# Editing a minibinder against hexitol phosphatase B

A lone tyrosine, set on a helix among charged side chains and leucines, marks the site considered here on hexitol phosphatase B from Streptosporangiales. The binder is an 87-residue miniprotein that meets this site with two helices.

Target sequence: MTSATGLQAVLFDMDGLLIDSERLWLAVEHEVMARLGGEWSEEHQHDLVGGSLDRAVAYMLELSGSDVPPARVGEWLLAGMAEQLGAGVPLLPGAKELLAEVRAAGVPAALVSSSHRRLIEPVLDAIGREHFAVTVAGDEVARTKPDPEPYLTAAARLGADPRRCVVLEDSPNGLAAAEAAGCRTVAVPGVLPVPAAPGRTVVASLREVDLAFLAALGA

Starting binder sequence: SEREKLIALIKAEINNLITDGKILIFRAESLEEAREKAEEGRKKGEPSEKDEKEFRQARRAFKAAKVLFKSQAELVRELLKELAESS

Folding the sequences together gives this model.
């Protein structure tokens, strides 16, 4: 089952780790705000750091002053982002190579995302579903990151001990979730700085990560 | 333990509350600057459409940041109640 010394699984975040989704979100958010009669900028997007779809909808409705029902705004965001991802999924440097290496070694992998299942599906089509024995979407758990539930769910479905799993994450919320689950973590920081911590290794890029690196952490 | 996991979650959500609070302070300062600019134009009898628009946008951004802060504060409050009831 495991082929590396004590490493039982590799658990991958999606947004900001495997795919460069923030620029796509900016375009979608801009379009939705235009429909709401407001304006949108990267500065507004940064107010939502660590936010959920519900937080984004609440923020946008208040910012625009619009009376559009929240559920409709949520659907506009999901539909717009699904369309963007369907037109092309921008992989981050090193993502494709690392996924291939983990698969070739026979180490089970999971994709664990706060994104809605609808958004994960086109990404899986682009990356290759065969890379992930398990996928966990944000709308499939009771509590999203920073709650440990998404990573605990993934580890349980893989039959893996969380303490023998390595999680790759870009965000404070995702790292908090993985660490609360008992996993070792590799942080590839995005927008927010991420300090070093016990059980956490910080790298600048997935290009710095290979199987030997992960195996040493999972021991 | 379940209690240790709850404490870790609370710490993470308190950090999120701190971030929302810093953003709220930034938006309050931006609103004050935008308000002063718009008022200067009005006092001179030369109101600026650009300055008035920026004032309205700053006000809405402040209110939007406040919504995020308040909802995060309530989440932290509920988690702390859960921790207290676990003893």
């Amino acid at each position: 089952m495991t082929s590396a010394t004590g490493l039982q699984a590799v658990l991958f975040d999606m947004d900001g780790l495997l795919i460069d989704s923030e620029r796509l979100w900016l375009a979608v958010e801009h379009e939705v705000m235009a429909r709401l009669g407001g304006e949108w900028s990267e500065e507004h997007q940064h107010d939502l750091v660590g936010g959920s779809l519900d937080r984004a909808v609440a923020y946008m409705l208040e910012l625009s002053g619009s009376d559009v029902p929240p559920a409709r705004v949520g659907e506009w965001l999901l539909a717009g982002m699904a369309e963007q991802l369907g037109a092309g999924v921008p992989l981050l440097p090193g993502a494709k190579e690392l996924l291939a290496e983990v698969r070739a070694a026979g180490v089970p992998a999971a994709l664990v995302s706060s994104s809605h299942r609808r958004l994960i599906e086109p990404v899986l089509d682009a990356i290759g579903r065969e890379h992930f024995a398990v996928t966990v979407a944000g709308d499939e758990v009771a509590r999203t990151k920073p709650d440990p539930e998404p990573y605990l769910t993934a580890a349980a479905r893989l039959g893996a001990d969380p303490r023998r799993c390595v999680v790759l994450e870009d965000s404070p919320n995702g790292l908090a979730a993985a660490e609360a689950a008992g996993c070792r973590t590799v942080a590839v920081p995005g927008v927010l700085p991420v300090p070093a911590a016990p059980g956490r290794t910080v790298v600048a890029s997935l290009r710095e990560v290979d199987l030997a690196f992960l195996a040493a952490l999972g021991a | 333990s379940e209690r240790e996991k709850l404490i870790a979650l609370i710490k993470a959500e308190i950090n999120n509350l701190i971030t929302d609070g810093k953003i709220l302070i930034f938006r309050a300062e931006s609103l004050e600057e935008a308000r002063e600019k718009a008022e200067e134009g009005r006092k001179k009898g030369e109101p600026s459409e650009k300055d008035e628009k920026e004032f309205r946008q700053a006000r809405r951004a402040f209110k939007a940041a406040k919504v995020l802060f308040k909802s995060q504060a309530e989440l932290v409050r509920e988690l702390l109640k859960e921790l207290a009831e676990s003893s």

All structures and effects described here come from a structural model, so they are plausible predictions that no experiment has checked.

At the start, the binder's second helix lies against that tyrosine, target Tyr59, and its neighbours Arg55, Glu62 and Leu63. The first helix reaches from target Pro146 and Asp147 across to target Asp47. Each variant introduces edits into the current lead, meaning the best binder so far, which is initially the starting design.

Variant 1. Following the edits alanine 64 to serine and leucine 68 to serine, the binder is predicted to bind far less tightly than the current lead. In the lead's second helix, Ala64 rests against target Tyr59, Glu62 and Leu63, and binder Leu68 against target Arg55 and Tyr59. The variant has no reliable placement, perhaps because small polar serines cover the tyrosine ring poorly.

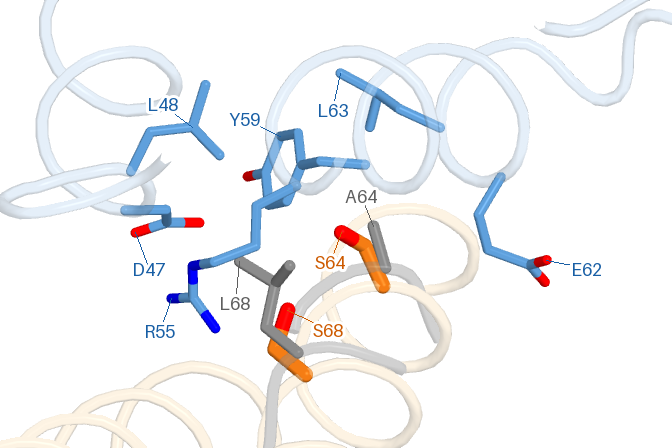
Alanine 64 to serine and leucine 68 to serine, overlaid on the lead's pose, with old side chains gray, new ones orange and target residues, including Arg55, Tyr59 and Leu63, blue. These views use one predicted model apiece and draw its polar contacts as dashes; some don't hold up in repeat predictions, and the text doesn't count them.

Variant 2. When introduced into the lead, arginine 27 to asparagine and alanine 64 to methionine greatly impair predicted binding. Arg27, on the binder's first helix, forms a salt bridge with target Asp47 and a hydrogen bond to the backbone of target Glu43. No dependable complex emerges for the variant. Asparagine is short and neutral, and methionine may be too long for the space alanine fills.

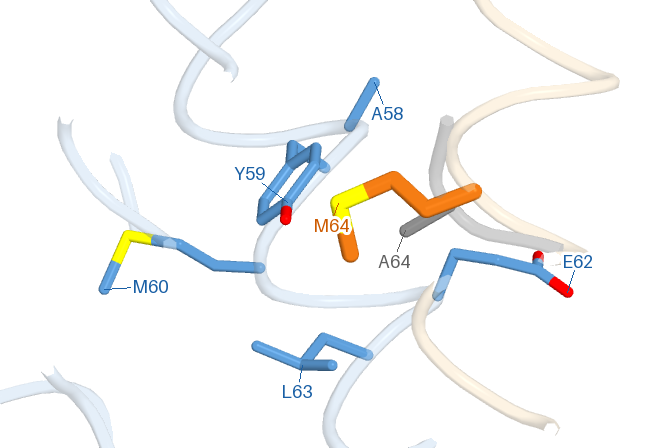
Alanine 64 to methionine, overlaid on the lead's pose beside target Tyr59, Glu62 and Leu63.

Variant 3. The binder bearing lysine 5 to arginine and alanine 64 to leucine is predicted to fall far short of the current lead. Binder Lys5, early in the first helix, only grazes target Leu152 and Ala180, and arginine preserves its charge. Crowding at binder position 64 therefore seems the likelier problem, although the model cannot place the variant well enough to show it.

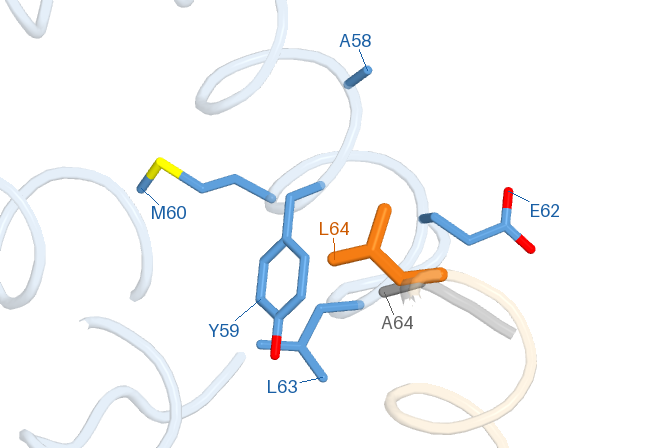
Alanine 64 to leucine, superimposed on the lead near target Ala58, Tyr59, Glu62 and Leu63.

Variant 4. With arginine 27 to tyrosine and alanine 64 to isoleucine, the binder is expected to hold the target much less tightly. Its bound position is uncertain. Tyrosine cannot replace arginine's salt bridge to target Asp47, and isoleucine branches right beside the backbone, where the binder's helix probably has little clearance from target Tyr59.

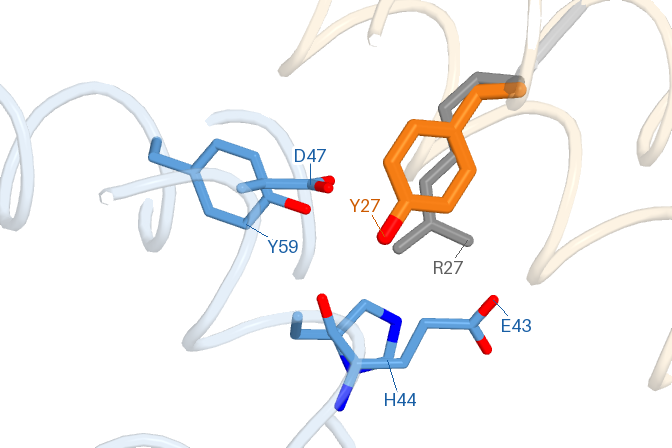
Arginine 27 to tyrosine, overlaid on the lead's pose near target Glu43, His44 and Asp47.

Variant 5. Introducing leucine 68 to methionine and leucine 79 to valine severely impairs modelled binding. Binder Leu79, late in the second helix, only brushes target Arg143, whereas binder Leu68 sits against target Arg55 and Tyr59. The variant finds no convincing fit. Methionine is also hydrophobic, so leucine's shape may matter, though valine could instead be weakening the helix.

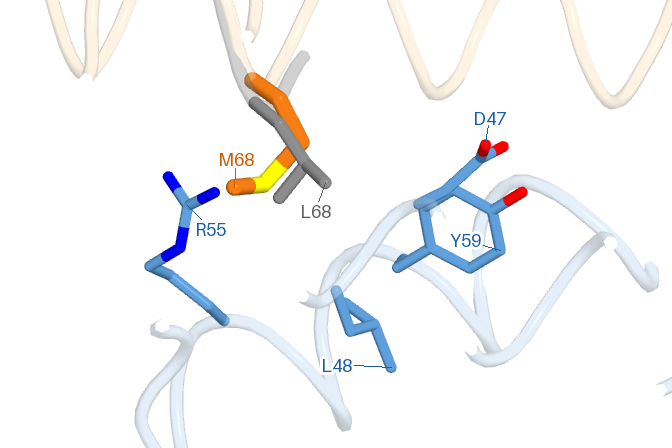
Leucine 68 to methionine, superimposed on the lead among target Asp47, Leu48, Arg55 and Tyr59.

Variant 6. The binder carrying leucine 9 to lysine and leucine 68 to lysine is predicted to underperform the current lead by a wide margin. In the lead, Leu9 on the first helix lies against target Pro146 and Asp147. The new contacts cannot be read reliably, but a lysine at binder position 68 would bring positive charge beside target Arg55, a plausible source of repulsion.

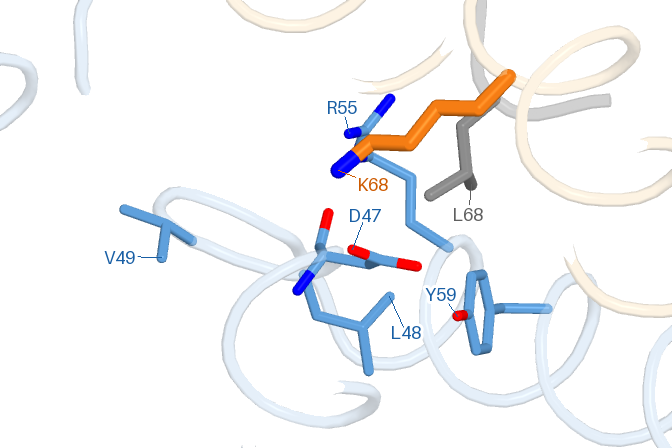
Leucine 68 to lysine, overlaid on the lead's pose near target Asp47, Arg55 and Tyr59.

Variant 7. Following lysine 53 to tryptophan and valine 67 to glutamate, the binder is expected to bind less tightly. On the lead's second helix, Lys53 forms a salt bridge with target Glu39, and binder Val67 leans on target Glu62. The variant's placement is unresolved. Removing an attractive charge pair and putting a carboxylate next to another could both contribute.

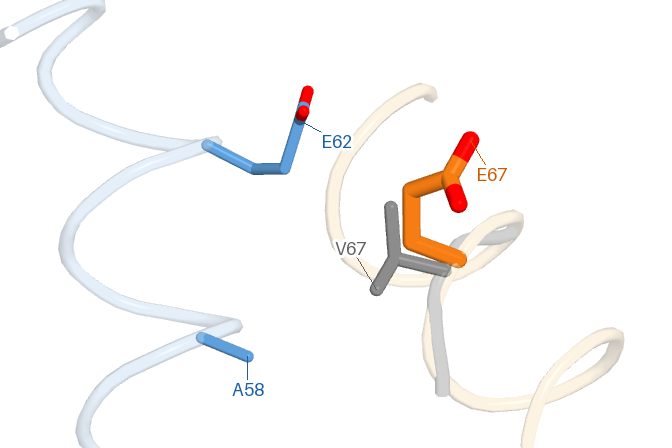
Valine 67 to glutamate, with target Ala58 and Glu62.

Variant 8. Placed in the lead, glutamate 13 to aspartate and leucine 68 to threonine sharply reduce predicted binding. Binder Glu13, on the first helix, normally touches target Pro146. The model gives no trustworthy arrangement for the variant. Both replacements are shorter, so aspartate may fall short of the proline, and threonine may leave target Tyr59 uncovered.

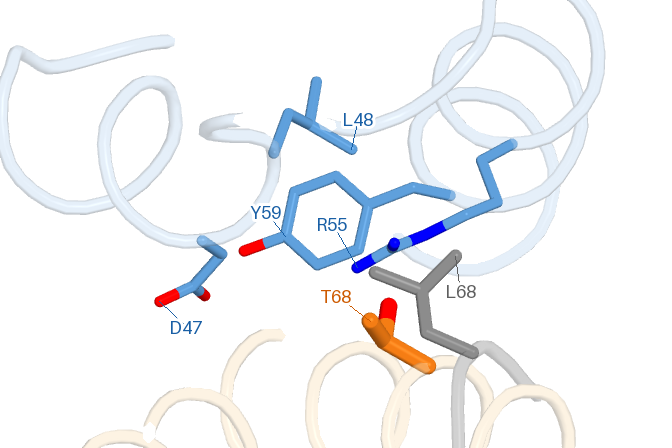
Leucine 68 to threonine, with target Asp47, Leu48, Arg55 and Tyr59.

Variant 9. The binder bearing leucine 9 to glutamate and aspartate 20 to threonine is predicted to outperform the current lead. Binder Glu9 forms a salt bridge with target Arg143, which leucine cannot, although it lies against the similarly charged target Asp147. Binder position 20, on the first helix, trades a salt bridge with target Arg55 for contact with target Val49, a reasonable partner for threonine's methyl group. Elsewhere, binder Asn16 now meets target Val49, binder Leu68 reaches target Asp47, and binder Ser71 hydrogen-bonds to target Arg55. This suggests a closer overall fit, and both edits carry forward.

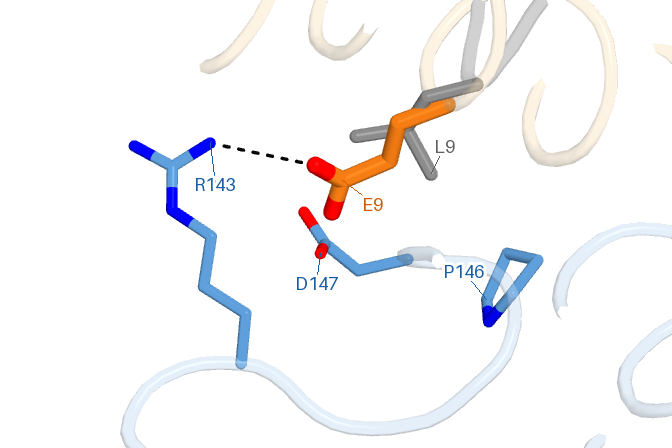
Leucine 9 to glutamate, with target Arg143, Pro146 and Asp147.

Variant 10. After lysine 5 to glutamine and glutamate 36 to lysine, the binder is expected to bind more tightly. In the current lead, Lys5 touches target Pro148 and Leu152, while the new glutamine keeps only the proline contact. Binder position 36, also on the first helix, has no lasting contact before or after. The contacts do not explain the gain. Both edits are kept.

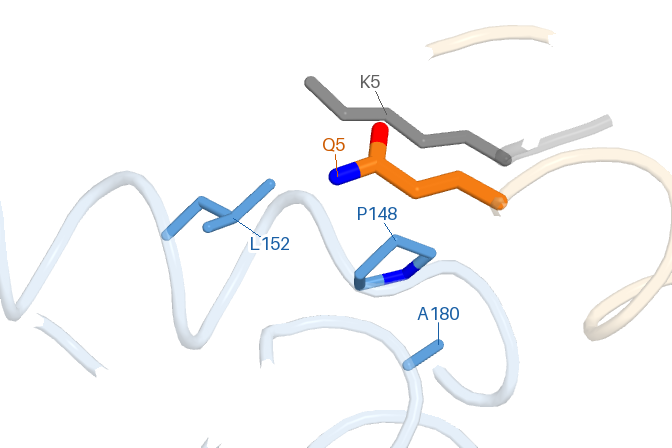
Lysine 5 to glutamine, with target Pro148, Leu152 and Ala180.

Variant 11. When introduced into this lead, arginine 27 to glycine and leucine 79 to alanine greatly impair computed binding. The lead's Arg27 forms salt bridges with target Glu43 and Asp47, while its Leu79 hardly reaches target Arg143. The variant has no well-defined bound position. Glycine removes the charge and tends to loosen helices, making it the more likely cause.

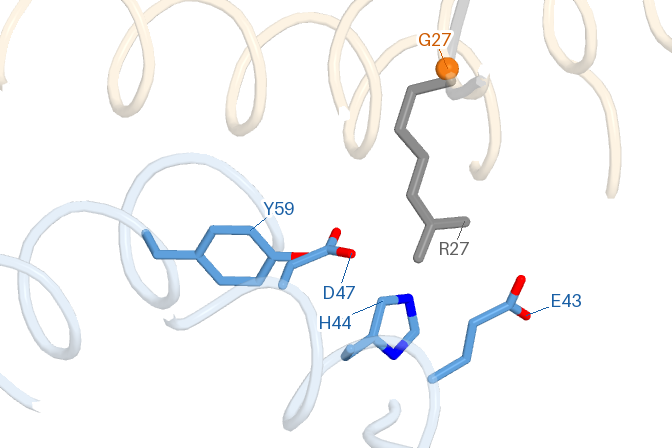
Arginine 27 to glycine, superimposed on the lead near target Glu43, His44 and Asp47.

Variant 12. The binder with phenylalanine 26 to serine and glutamine 57 to leucine is predicted to underperform the current lead. Binder Phe26, on the first helix, skims target Glu43, and binder Gln57, on the second, hydrogen-bonds to target Glu39. Neither replacement keeps a steady contact, and binder Lys53 also loses its salt bridge to that same Glu39. Leucine's side chain cannot donate a hydrogen bond, which may undo this polar cluster.

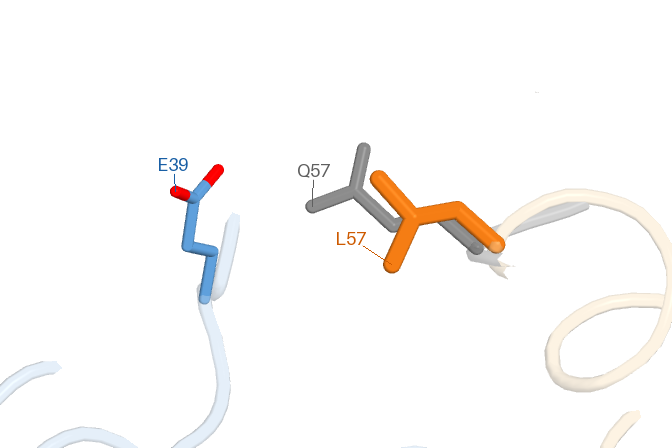
Glutamine 57 to leucine, with target Glu39.

Variant 13. Following asparagine 15 to glutamate and leucine 68 to serine, the binder is predicted to bind less tightly. Position 15 on its first helix makes no consistent contact with either side chain. The lead's Leu68 nestles among target Asp47, Leu48, Arg55 and Tyr59, whereas serine just grazes the tyrosine. Lost hydrophobic packing is the natural inference.

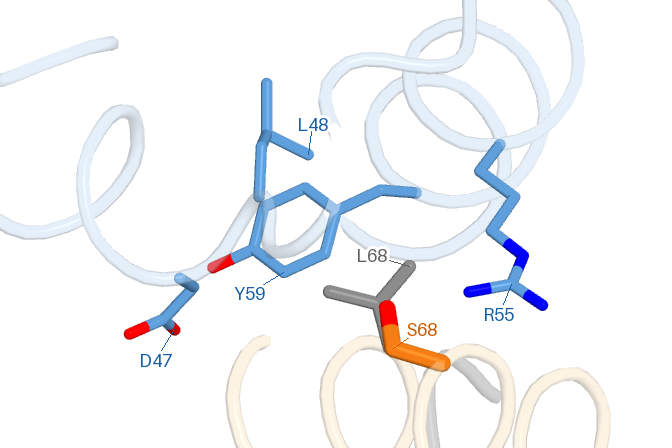
Leucine 68 to serine, with target Asp47, Leu48, Arg55 and Tyr59.

Variant 14. Introducing glutamate 9 to lysine and serine 71 to methionine improves predicted binding. Binder position 9 switches partners, now forming a salt bridge with target Asp147 while sitting near the like charge of target Arg143. On the second helix, binder Met71 gives up serine's hydrogen bonds to target Arg55 and lies against both that arginine and target Ala58. Binder Arg60 loses contact with target Ser64. Added nonpolar contact may outweigh these losses, but the two edits cannot be credited separately. Both enter the lead.

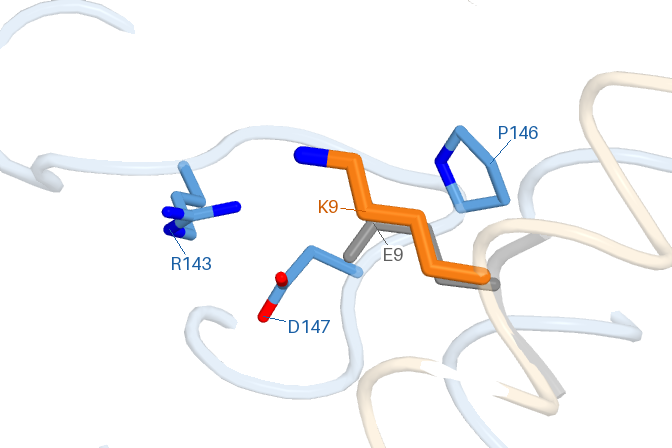
Glutamate 9 to lysine, with target Arg143, Pro146 and Asp147.

Variant 15. The binder bearing valine 67 to alanine and glutamate 82 to phenylalanine is expected to trail the current lead. Alanine retains little of valine's contact with target Glu62, and phenylalanine, near the end of the second helix, forfeits a salt bridge to target Arg143 without finding a partner. Binder Lys63 also parts from target Glu62, and binder Leu68 from target Asp47, suggesting that the helix sits less snugly.

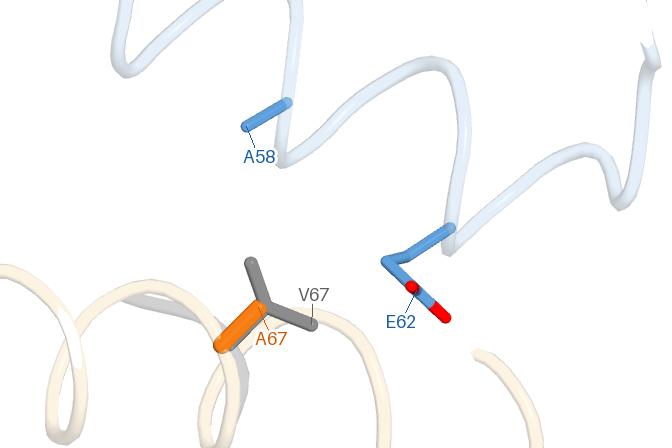
Valine 67 to alanine, with target Ala58 and Glu62.

Variant 16. With glutamine 57 to methionine and leucine 68 to glutamine, the binder is predicted to bind far less tightly. The model settles on no clear complex. Methionine cannot reproduce the hydrogen bond to target Glu39, and glutamine's polar amide is probably a poor substitute for leucine against target Leu48 and Tyr59.

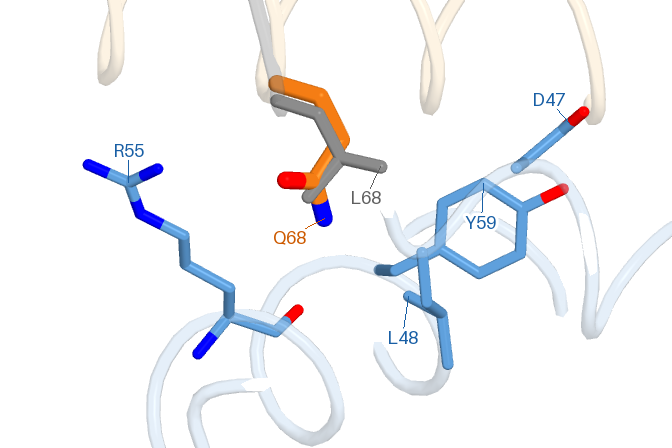
Leucine 68 to glutamine, overlaid on the lead's pose among target Asp47, Leu48, Arg55 and Tyr59.

Variant 17. When introduced together, leucine 68 to proline and methionine 71 to arginine severely impair modelled binding. Both original binder residues touch target Arg55, and the variant cannot be placed with confidence. Proline is likely to distort the second helix, while the new arginine would face a target residue of its own charge.

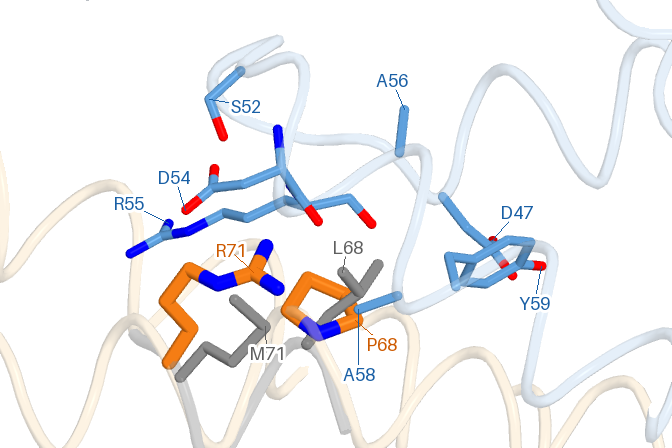
Leucine 68 to proline and methionine 71 to arginine, superimposed on the lead near target Arg55, Ala58 and Tyr59.

Variant 18. The binder carrying leucine 68 to histidine and methionine 71 to serine is predicted to perform far below the current lead. Its contacts are too uncertain to describe. Serine would surrender methionine's contact with target Ala58, but earlier leads tolerate it. Suspicion therefore falls mainly on histidine, whose flat, polar ring may fit badly beside target Leu48 and Tyr59.

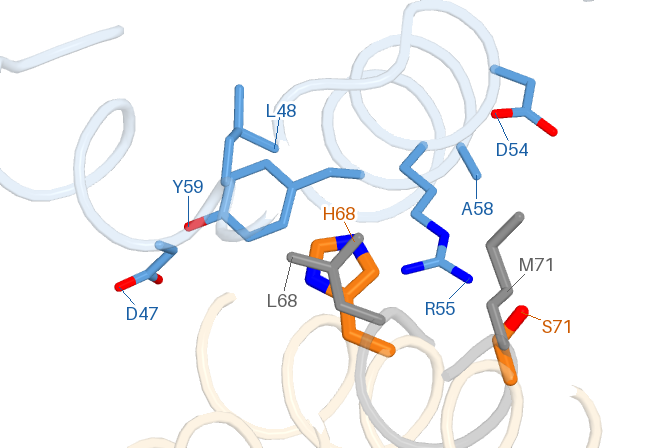
Leucine 68 to histidine and methionine 71 to serine, overlaid on the lead's pose near target Leu48, Arg55, Ala58 and Tyr59.

The best design overall is variant 14, which has a confidently modelled interface and is predicted to bind far better than the starting binder. Its net edits are lysine 5 to glutamine, leucine 9 to lysine, aspartate 20 to threonine, glutamate 36 to lysine and serine 71 to methionine.

Final binder sequence: SEREQLIAKIKAEINNLITTGKILIFRAESLEEARKKAEEGRKKGEPSEKDEKEFRQARRAFKAAKVLFKMQAELVRELLKELAESS

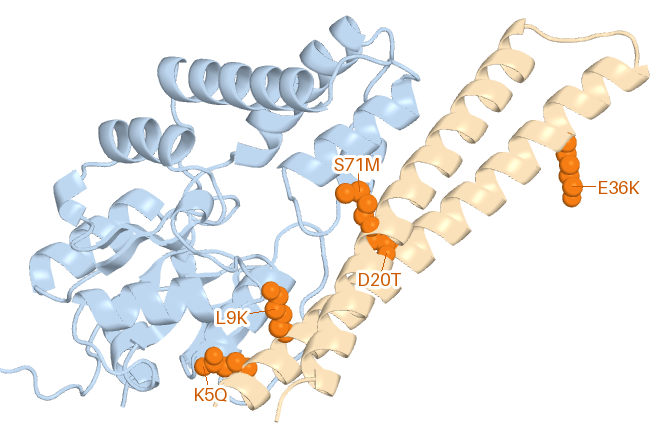
The whole final complex, with the target pale blue, the binder pale orange and the side chains that differ from the start as orange spheres.

The predictions favor a closely fitted nonpolar face on the binder's second helix, centred on target Tyr59. That means a small Ala64, Val67 against target Glu62, and Leu68 among target Asp47, Leu48, Arg55 and Tyr59, with binder Met71 extending the face over target Ala58. Every variant that replaces binder Ala64 or Leu68 fares worse, although edits always come in pairs, so each position's role remains an inference.

Around that face, the predictions favor complementary polar partners: binder Arg27 for target Asp47, binder Lys53 and Gln57 for target Glu39, and binder Glu82 for target Arg143. Binder Thr20 suits target Val49, and binder position 9 can carry either charge, apparently because target Arg143 and Asp147 are both within reach. The predictions argue against added bulk or polarity at binder position 64, any of the tested substitutes for its Leu68, a smaller or acidic residue at its position 67, and edits that strip the partners from target Glu39, Asp47 or Arg143.